Mutations in a minibinder against Brachyspira MntR

Target, the transcriptional regulator MntR from Brachyspira: MTPILENYLETIYNLEVEKKFKEAIRITDIADLVGRSKASVNTAIKTLSKLGHIKHEHYGDIELTDSGRAIGKDIAERHAIFYYFLTKVLNIDEKIADEEACLIEHAMSRDTVHKFKEFLCDYCKKENILNKQN

Starting design, a 90-residue minibinder: MNGSEVFDFLKENPEKLEKAIKEAEKELKKAKTAEEYKAVYNEIFIMIAFIEIMIEKNPDDPKKIKKYEKFLKKLTKLARETLKKKRKAQ

All structures and binding effects described here were predicted by computer, and none was measured.

The first mutant, F50I, was made from the starting design, which served as the initial template (the best design so far). Binder Phe50, on helix 3, rested against target Leu120, Cys121 and Cys124. For this mutant, the interface was predicted to bind far worse than the template's. No reliable binding pose emerged. Isoleucine is also hydrophobic, but its shorter, branched shape probably could not cover the same surface as the ring.

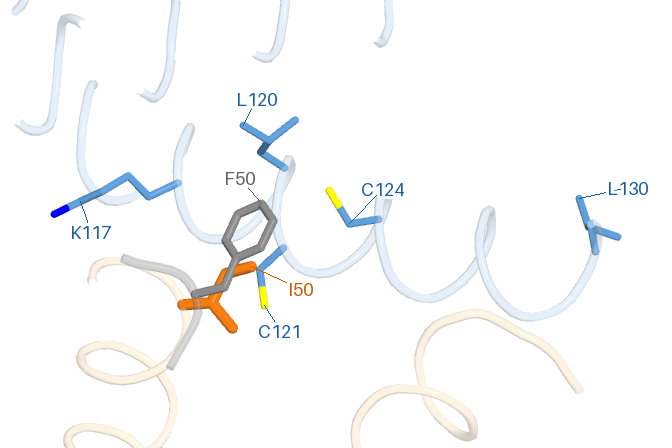
F50I near target Leu120, Cys121 and Cys124, with the old side chain in gray, the new one in orange and target residues in blue. Dashes in these pictures mark polar contacts in a single prediction; the text follows the consensus of the predictions, so the two can differ.

K11A+F50Y added a hydroxyl to the same ring and shortened binder Lys11, a helix 1 residue with no steady partner. In the model, it behaved as a compromised binder. The pose shifted: Ala11 met target Lys125 and Asn128, but Tyr50 held no steady contact, and binder Glu56 lost its hydrogen bond to target His114. The hydroxyl may have suited the nonpolar patch poorly, although the two mutations were not separated.

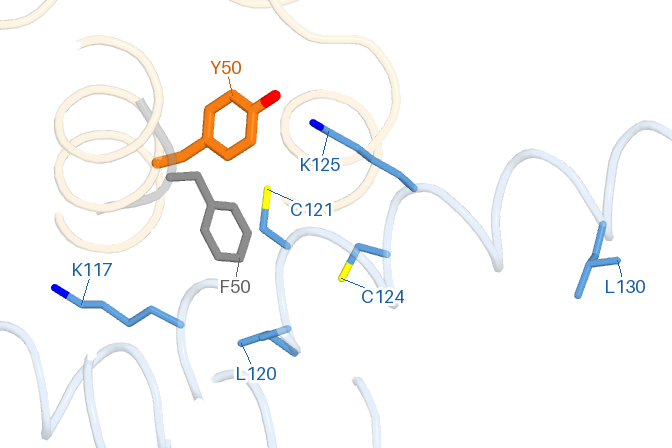
F50Y near target Leu120, Cys121, Cys124 and Lys125.

K84E+R87K changed helix 4, where binder Lys84 lay against target Glu18 and binder Arg87 formed salt bridges with target Glu18 and Asp29. Predicted binding gave the advantage to the template. Lys87 made neither bridge yet stayed near the like charge of target Lys19, while Glu84 only grazed Glu18. Lysine may have lacked arginine's reach and forked tip, and a new acid beside Glu18 could have added repulsion.

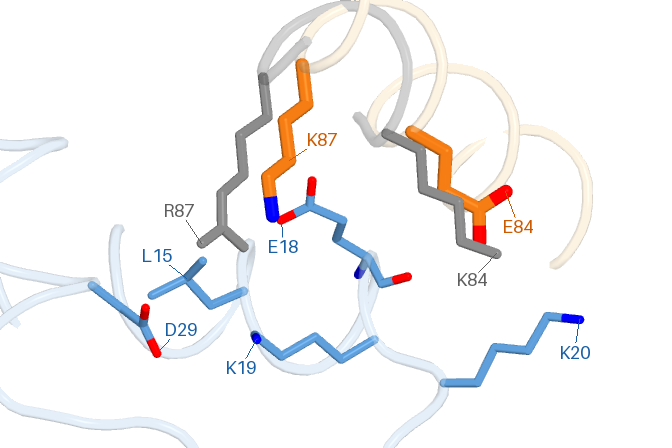
K84E+R87K near target Glu18, Lys19 and Asp29.

N42I replaced a small polar residue on helix 3 that touched target Ala80 and Tyr83. It was expected to lower affinity sharply. The binder could not be placed with confidence, so no contacts explained the loss. Isoleucine branches close to the backbone and may have crowded the target helix.

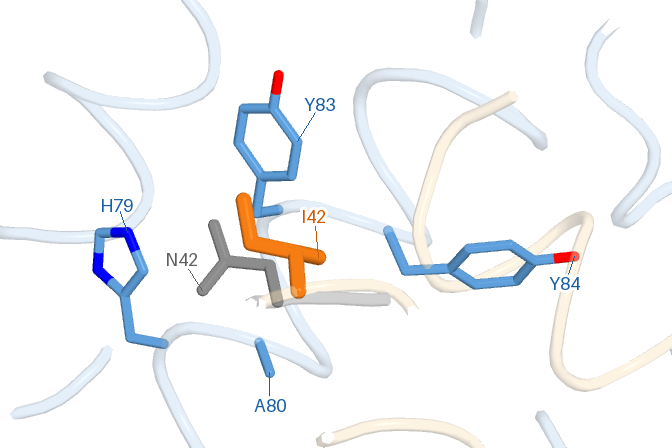
N42I laid onto the template's pose, near target Ala80 and Tyr83.

E56H altered a helix 3 glutamate that hydrogen-bonded to target His114 and sat near the like charge of target Glu118. Introducing it greatly lowered predicted affinity. The complex had no dependable arrangement. Keeping a good hydrogen-bond acceptor for His114 may have mattered more than relieving the repulsion.

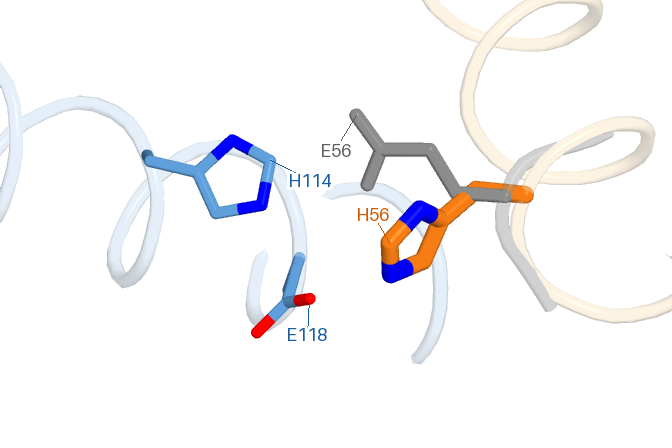
E56H laid onto the template's pose, near target His114 and Glu118.

S4K+K11A changed binder Ser4, which brushed target Asn128, and the unpartnered Lys11, both on helix 1. The resulting interface was computed to bind worse. Lys4 found no steady partner, Ala11 just reached Asn128, and binder Phe7 gained contact with target Cys124. Elsewhere, binder Arg87 lost its bridge to target Asp29, which may have contributed, but the local contacts offered no clear explanation.

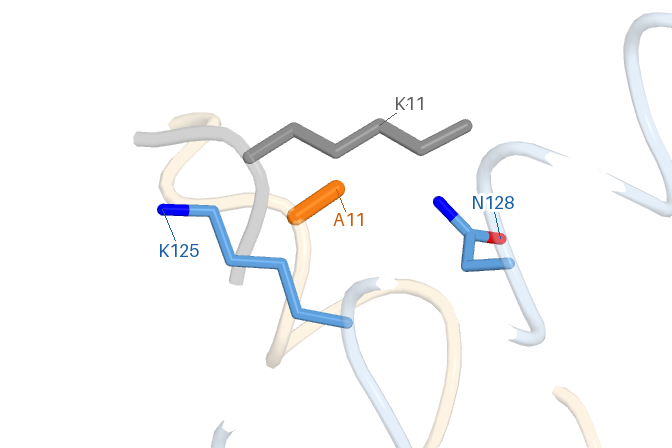
K11A near target Lys125 and Asn128.

F45A+E52D shortened two helix 3 residues: Phe45, which covered target Tyr13, Ala76 and Glu77, and Glu52, which formed a salt bridge with target Lys73. The modelled mutant behaved as a weaker binder. Asp52 kept the bridge, whereas Ala45 only skimmed target Ala80, and binder Tyr41, Asn42 and Phe50 each lost some packing. The gap left by the ring seemed the likelier cause, though neither mutation was tried alone.

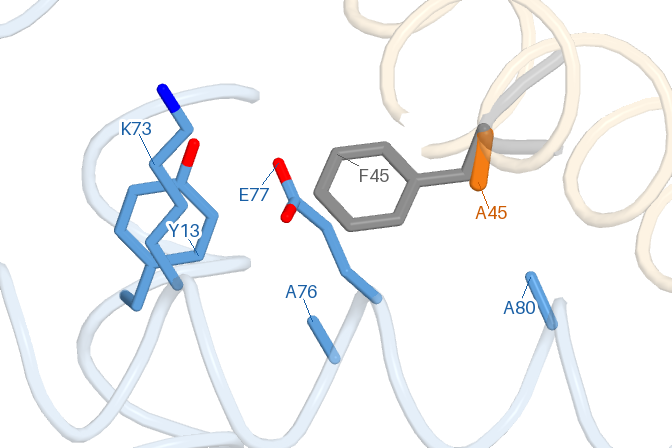
F45A near target Tyr13, Ala76, Glu77 and Ala80.

I53L+E56R changed binder Ile53, which lay on helix 3 against target Lys117, Glu118 and Cys121, along with Glu56, the partner of target His114. In predicted binding, the template held a large advantage. No trustworthy pose was found. Arginine could in principle have paired with Glu118, but it also removed the acceptor for His114, as E56H may have done. Leucine's share in the loss remained unknown.

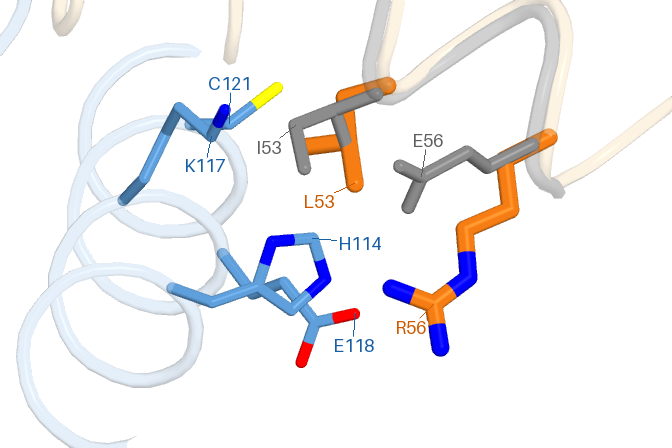
I53L+E56R laid onto the template's pose, near target His114, Lys117, Glu118 and Cys121.

L83K put a charge on helix 4 where binder Leu83 nestled against target Asn14, Val17 and Glu18. The mutation was expected to cut affinity severely. The binder had no well-defined position on the target. Although Glu18 offered an opposite charge, the site probably depended on nonpolar packing around Val17, where burying an amine would be costly.

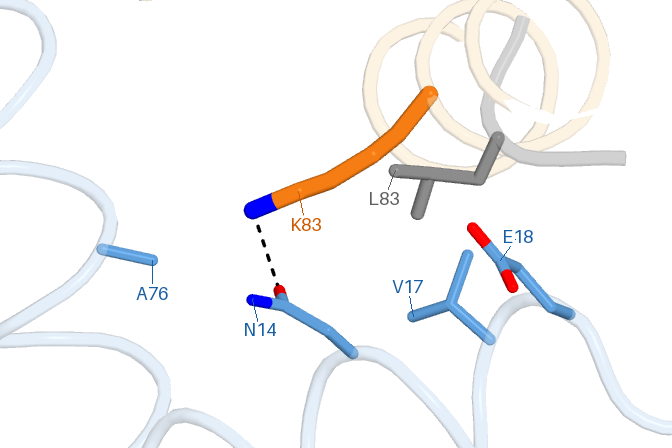
L83K near target Asn14, Val17 and Glu18.

N2H changed a loop residue near the binder's N-terminus that had no lasting target contact. Introducing it kept predicted affinity about the same, and it was not carried forward. His2 made only glancing contact with target Lys88, presumably too peripheral to matter.

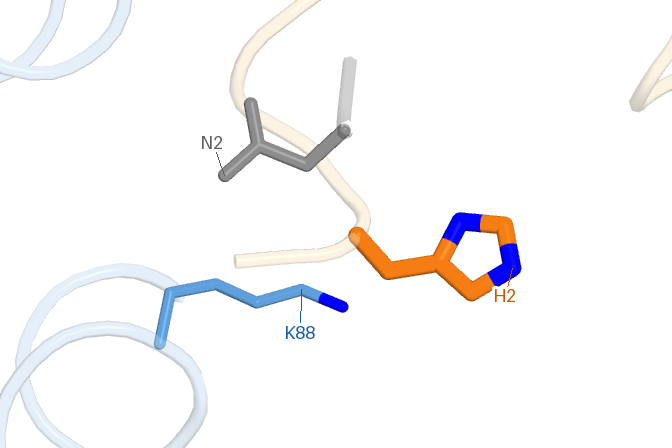
N2H near target Lys88, with the template laid onto the mutant's pose.

N42F placed an aromatic ring where binder Asn42 met target Ala80 and Tyr83. For this mutant, the interface was predicted to bind far worse. As with N42I, no convincing pose emerged. Both results suggested that the position had little tolerance for a bulkier hydrophobic side chain, whether because of size or lost polarity.

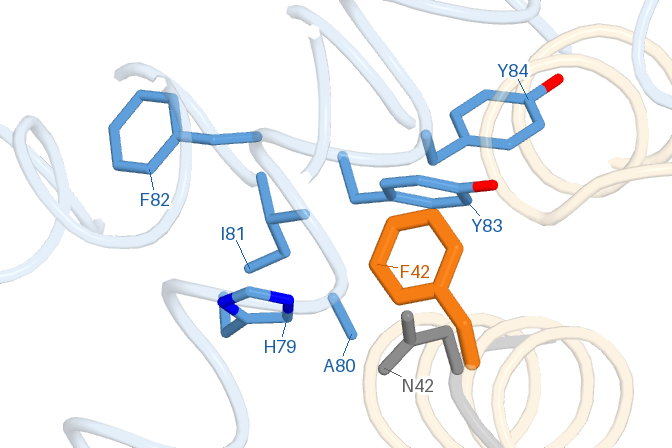
N42F laid onto the template's pose, near target Ala80, Tyr83 and Tyr84.

I53F enlarged the binder residue that lay against target Lys117, Glu118 and Cys121. It behaved as a compromised binder in the prediction. Phe53 kept Lys117 and Glu118 but traded Cys121 for target His114, and binder Phe50 lost target Cys121 and Cys124. The larger ring probably disturbed its neighbor's packing, and new contacts from helix 1 did not make up for it.

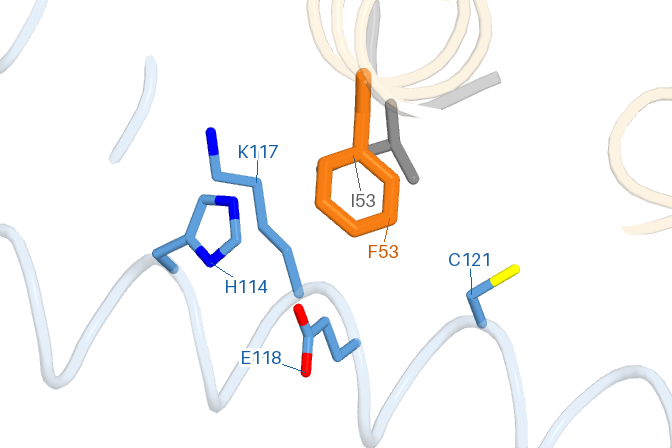
I53F near target His114, Lys117, Glu118 and Cys121.

I46L moved the branch point of a helix 3 side chain that rested on target Ile81 and Tyr84. Predicted binding gave a large advantage to the mutant, which became the template. Leu46 kept both partners. Binder Phe50 now reached Ile81 too, and binder Arg80 hydrogen-bonded to the backbone of target Val17, although binder Asn42 left target Tyr83. Leucine has the same volume as isoleucine but a different shape and a stronger preference for helices, so it may have let the binder seat more snugly.

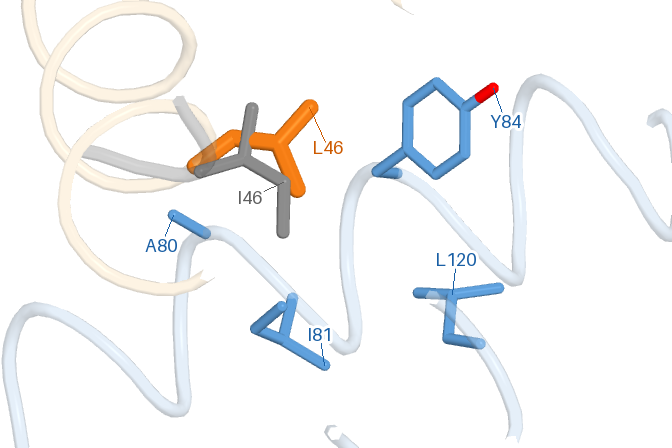
I46L near target Ala80, Ile81, Tyr84 and Leu120.

L83V, made on the template that now carried I46L, shortened the binder leucine touching target Asn14, Val17 and Glu18. It was expected to lower affinity. Val83 lost Val17 and only grazed the other two. Hydrophobic character was apparently not enough without leucine's length.

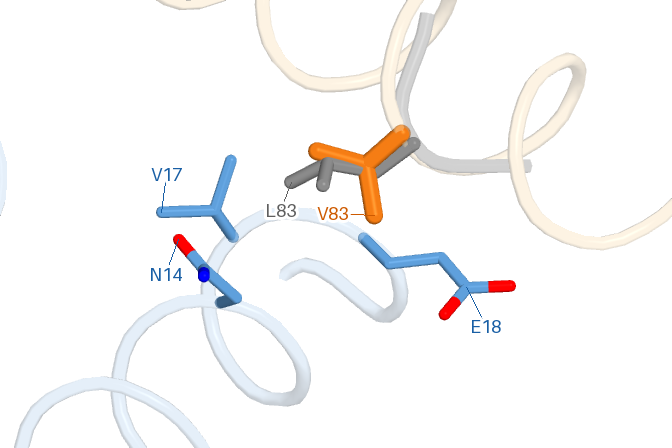
L83V near target Asn14, Val17 and Glu18.

L46Y+L83S replaced two binder leucines, one on target Ile81 and Tyr84 and the other on target Asn14, Val17 and Glu18. The interface was computed to bind much worse. Tyr46 kept its partners, but the pose moved and binder Phe50 lost target Ile81 and Leu120. Ser83 retained only Glu18. Excess bulk at one site and too little at the other could both have contributed.

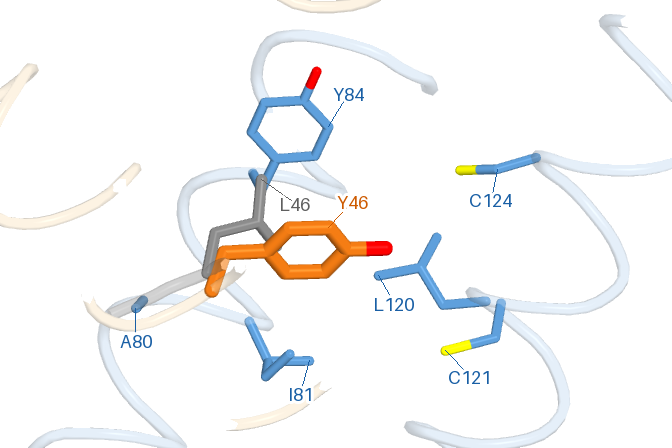
L46Y near target Ile81, Tyr84 and Leu120.

L46G+R87E removed the binder side chain lying on target Ile81 and Tyr84 and reversed the charge of Arg87, which in this template bridged to target Glu18. The modelled mutant behaved as a severely compromised binder. Its placement was uncertain. Glycine probably left a cavity and loosened helix 3, while glutamate would have faced an acidic patch, but their effects could not be told apart.

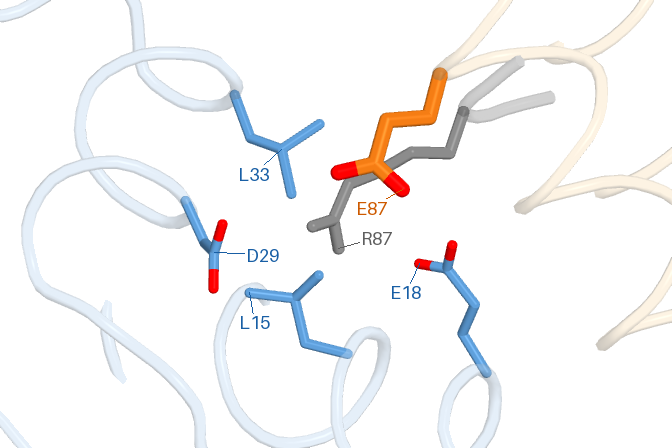
R87E near target Glu18, Asp29 and Leu33.

F45N+R87P replaced the binder ring covering target Tyr13, Ala76 and Glu77, together with the arginine paired with target Glu18. The comparison of predicted binding strongly favored the template. Asn45 made only faint contact with target Ala76, Glu77 and Ala80, and Pro87 had no steady partner. Lost packing and the lost salt bridge were both plausible causes, and proline may also have disrupted the end of helix 4.

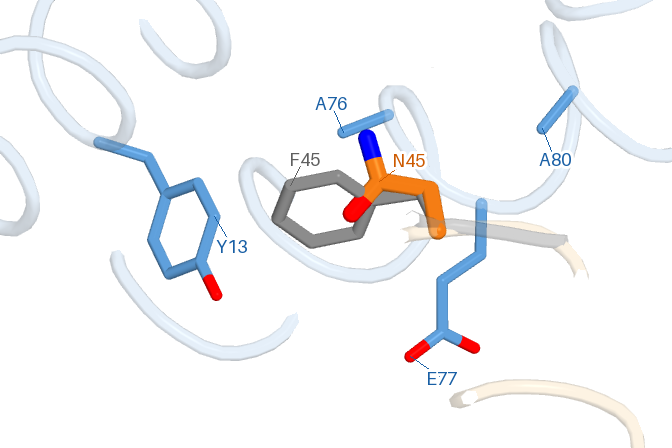
F45N near target Tyr13, Ala76, Glu77 and Ala80.

F45M+R80S changed the same ring along with binder Arg80 on helix 4, which lay across target Val17, Glu18 and Lys20 and hydrogen-bonded to the Val17 backbone. Predicted binding gave the advantage to the mutant, and both mutations joined I46L in the template. Met45 touched only target Ala76, while Ser80 hydrogen-bonded to the backbones of both Val17 and Glu18. Serine may have fitted the end of that target helix while removing a positive charge near Lys20, and methionine may have preserved enough nonpolar bulk. Neither mutation could be credited alone.

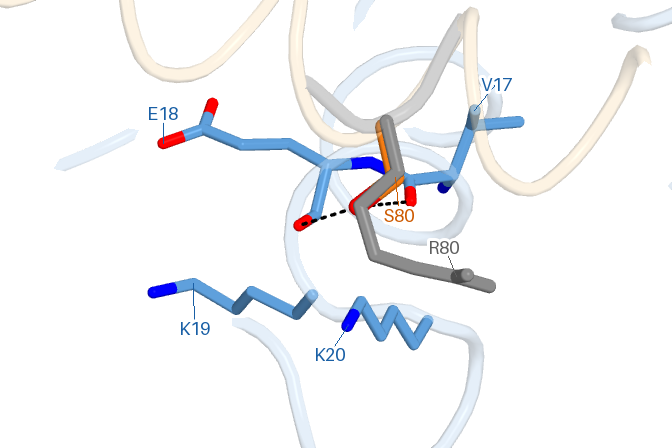
R80S near target Val17, Glu18 and Lys20.

R87Y replaced the binder arginine that, in the new template, formed salt bridges with target Glu18 and Asp29. It was expected to lower affinity greatly. Tyr87 lost both bridges and leaned on target Leu33 instead. As the only mutation here, it gave the clearest sign that hydrophobic contact could not stand in for charge pairing at this position.

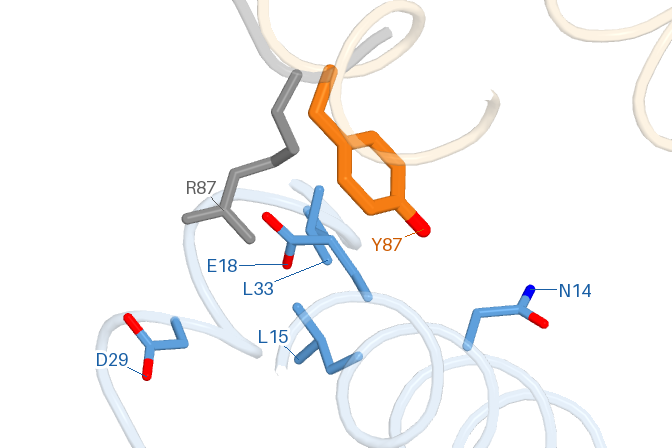
R87Y near target Glu18, Asp29 and Leu33.

The best design overall was F45M+I46L+R80S, with a confidently modelled interface and predicted binding far better than the start: MNGSEVFDFLKENPEKLEKAIKEAEKELKKAKTAEEYKAVYNEIMLMIAFIEIMIEKNPDDPKKIKKYEKFLKKLTKLASETLKKKRKAQ

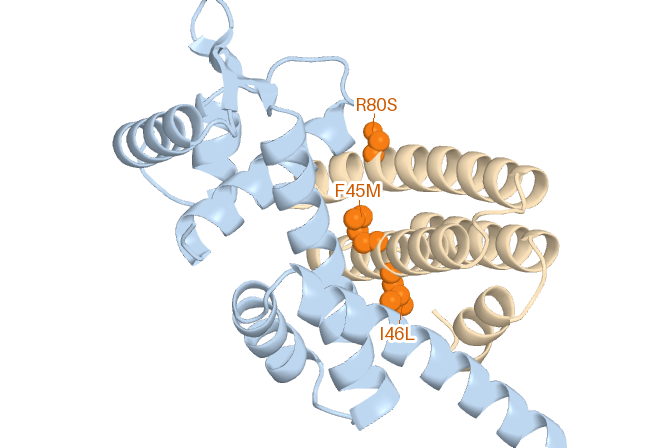
The final complex, with the target in pale blue, the binder in pale orange and the side chains of F45M+I46L+R80S as orange spheres.

The predictions favored a closely fitted hydrophobic strip on binder helix 3. Leu46, against target Ala80, Ile81 and Tyr84, gave the only gain traceable to one mutation. Phe50 suited target Ile81, Leu120 and Cys121, and Ile53 suited the surface around target Cys121. Position 45 appeared to need a sizable nonpolar residue, methionine or phenylalanine, over target Ala76. Polar contacts surrounded this strip, including binder Glu56 with target His114. Binder Lys38, Glu52 and Lys57 bridged to target Asp98, Lys73 and Asp122, respectively, and binder Tyr41 hydrogen-bonded to target Asn14, although no mutant isolated the value of these pairs.

On helix 4, the predictions favored leucine at 83 to reach target Val17 and arginine at 87 to pair with target Glu18 and Asp29. Serine at 80, bonded to the target backbone, was favored in combination with Met45. The binder changes to avoid were bulky hydrophobic residues at 42, isoleucine at 50, phenylalanine at 53, short or charged residues at 83, and the loss of Glu56 or Arg87. Tyrosine at 46 or 50, glycine at 46 and small residues at 45 also fared poorly in the predictions, though only alongside other mutations.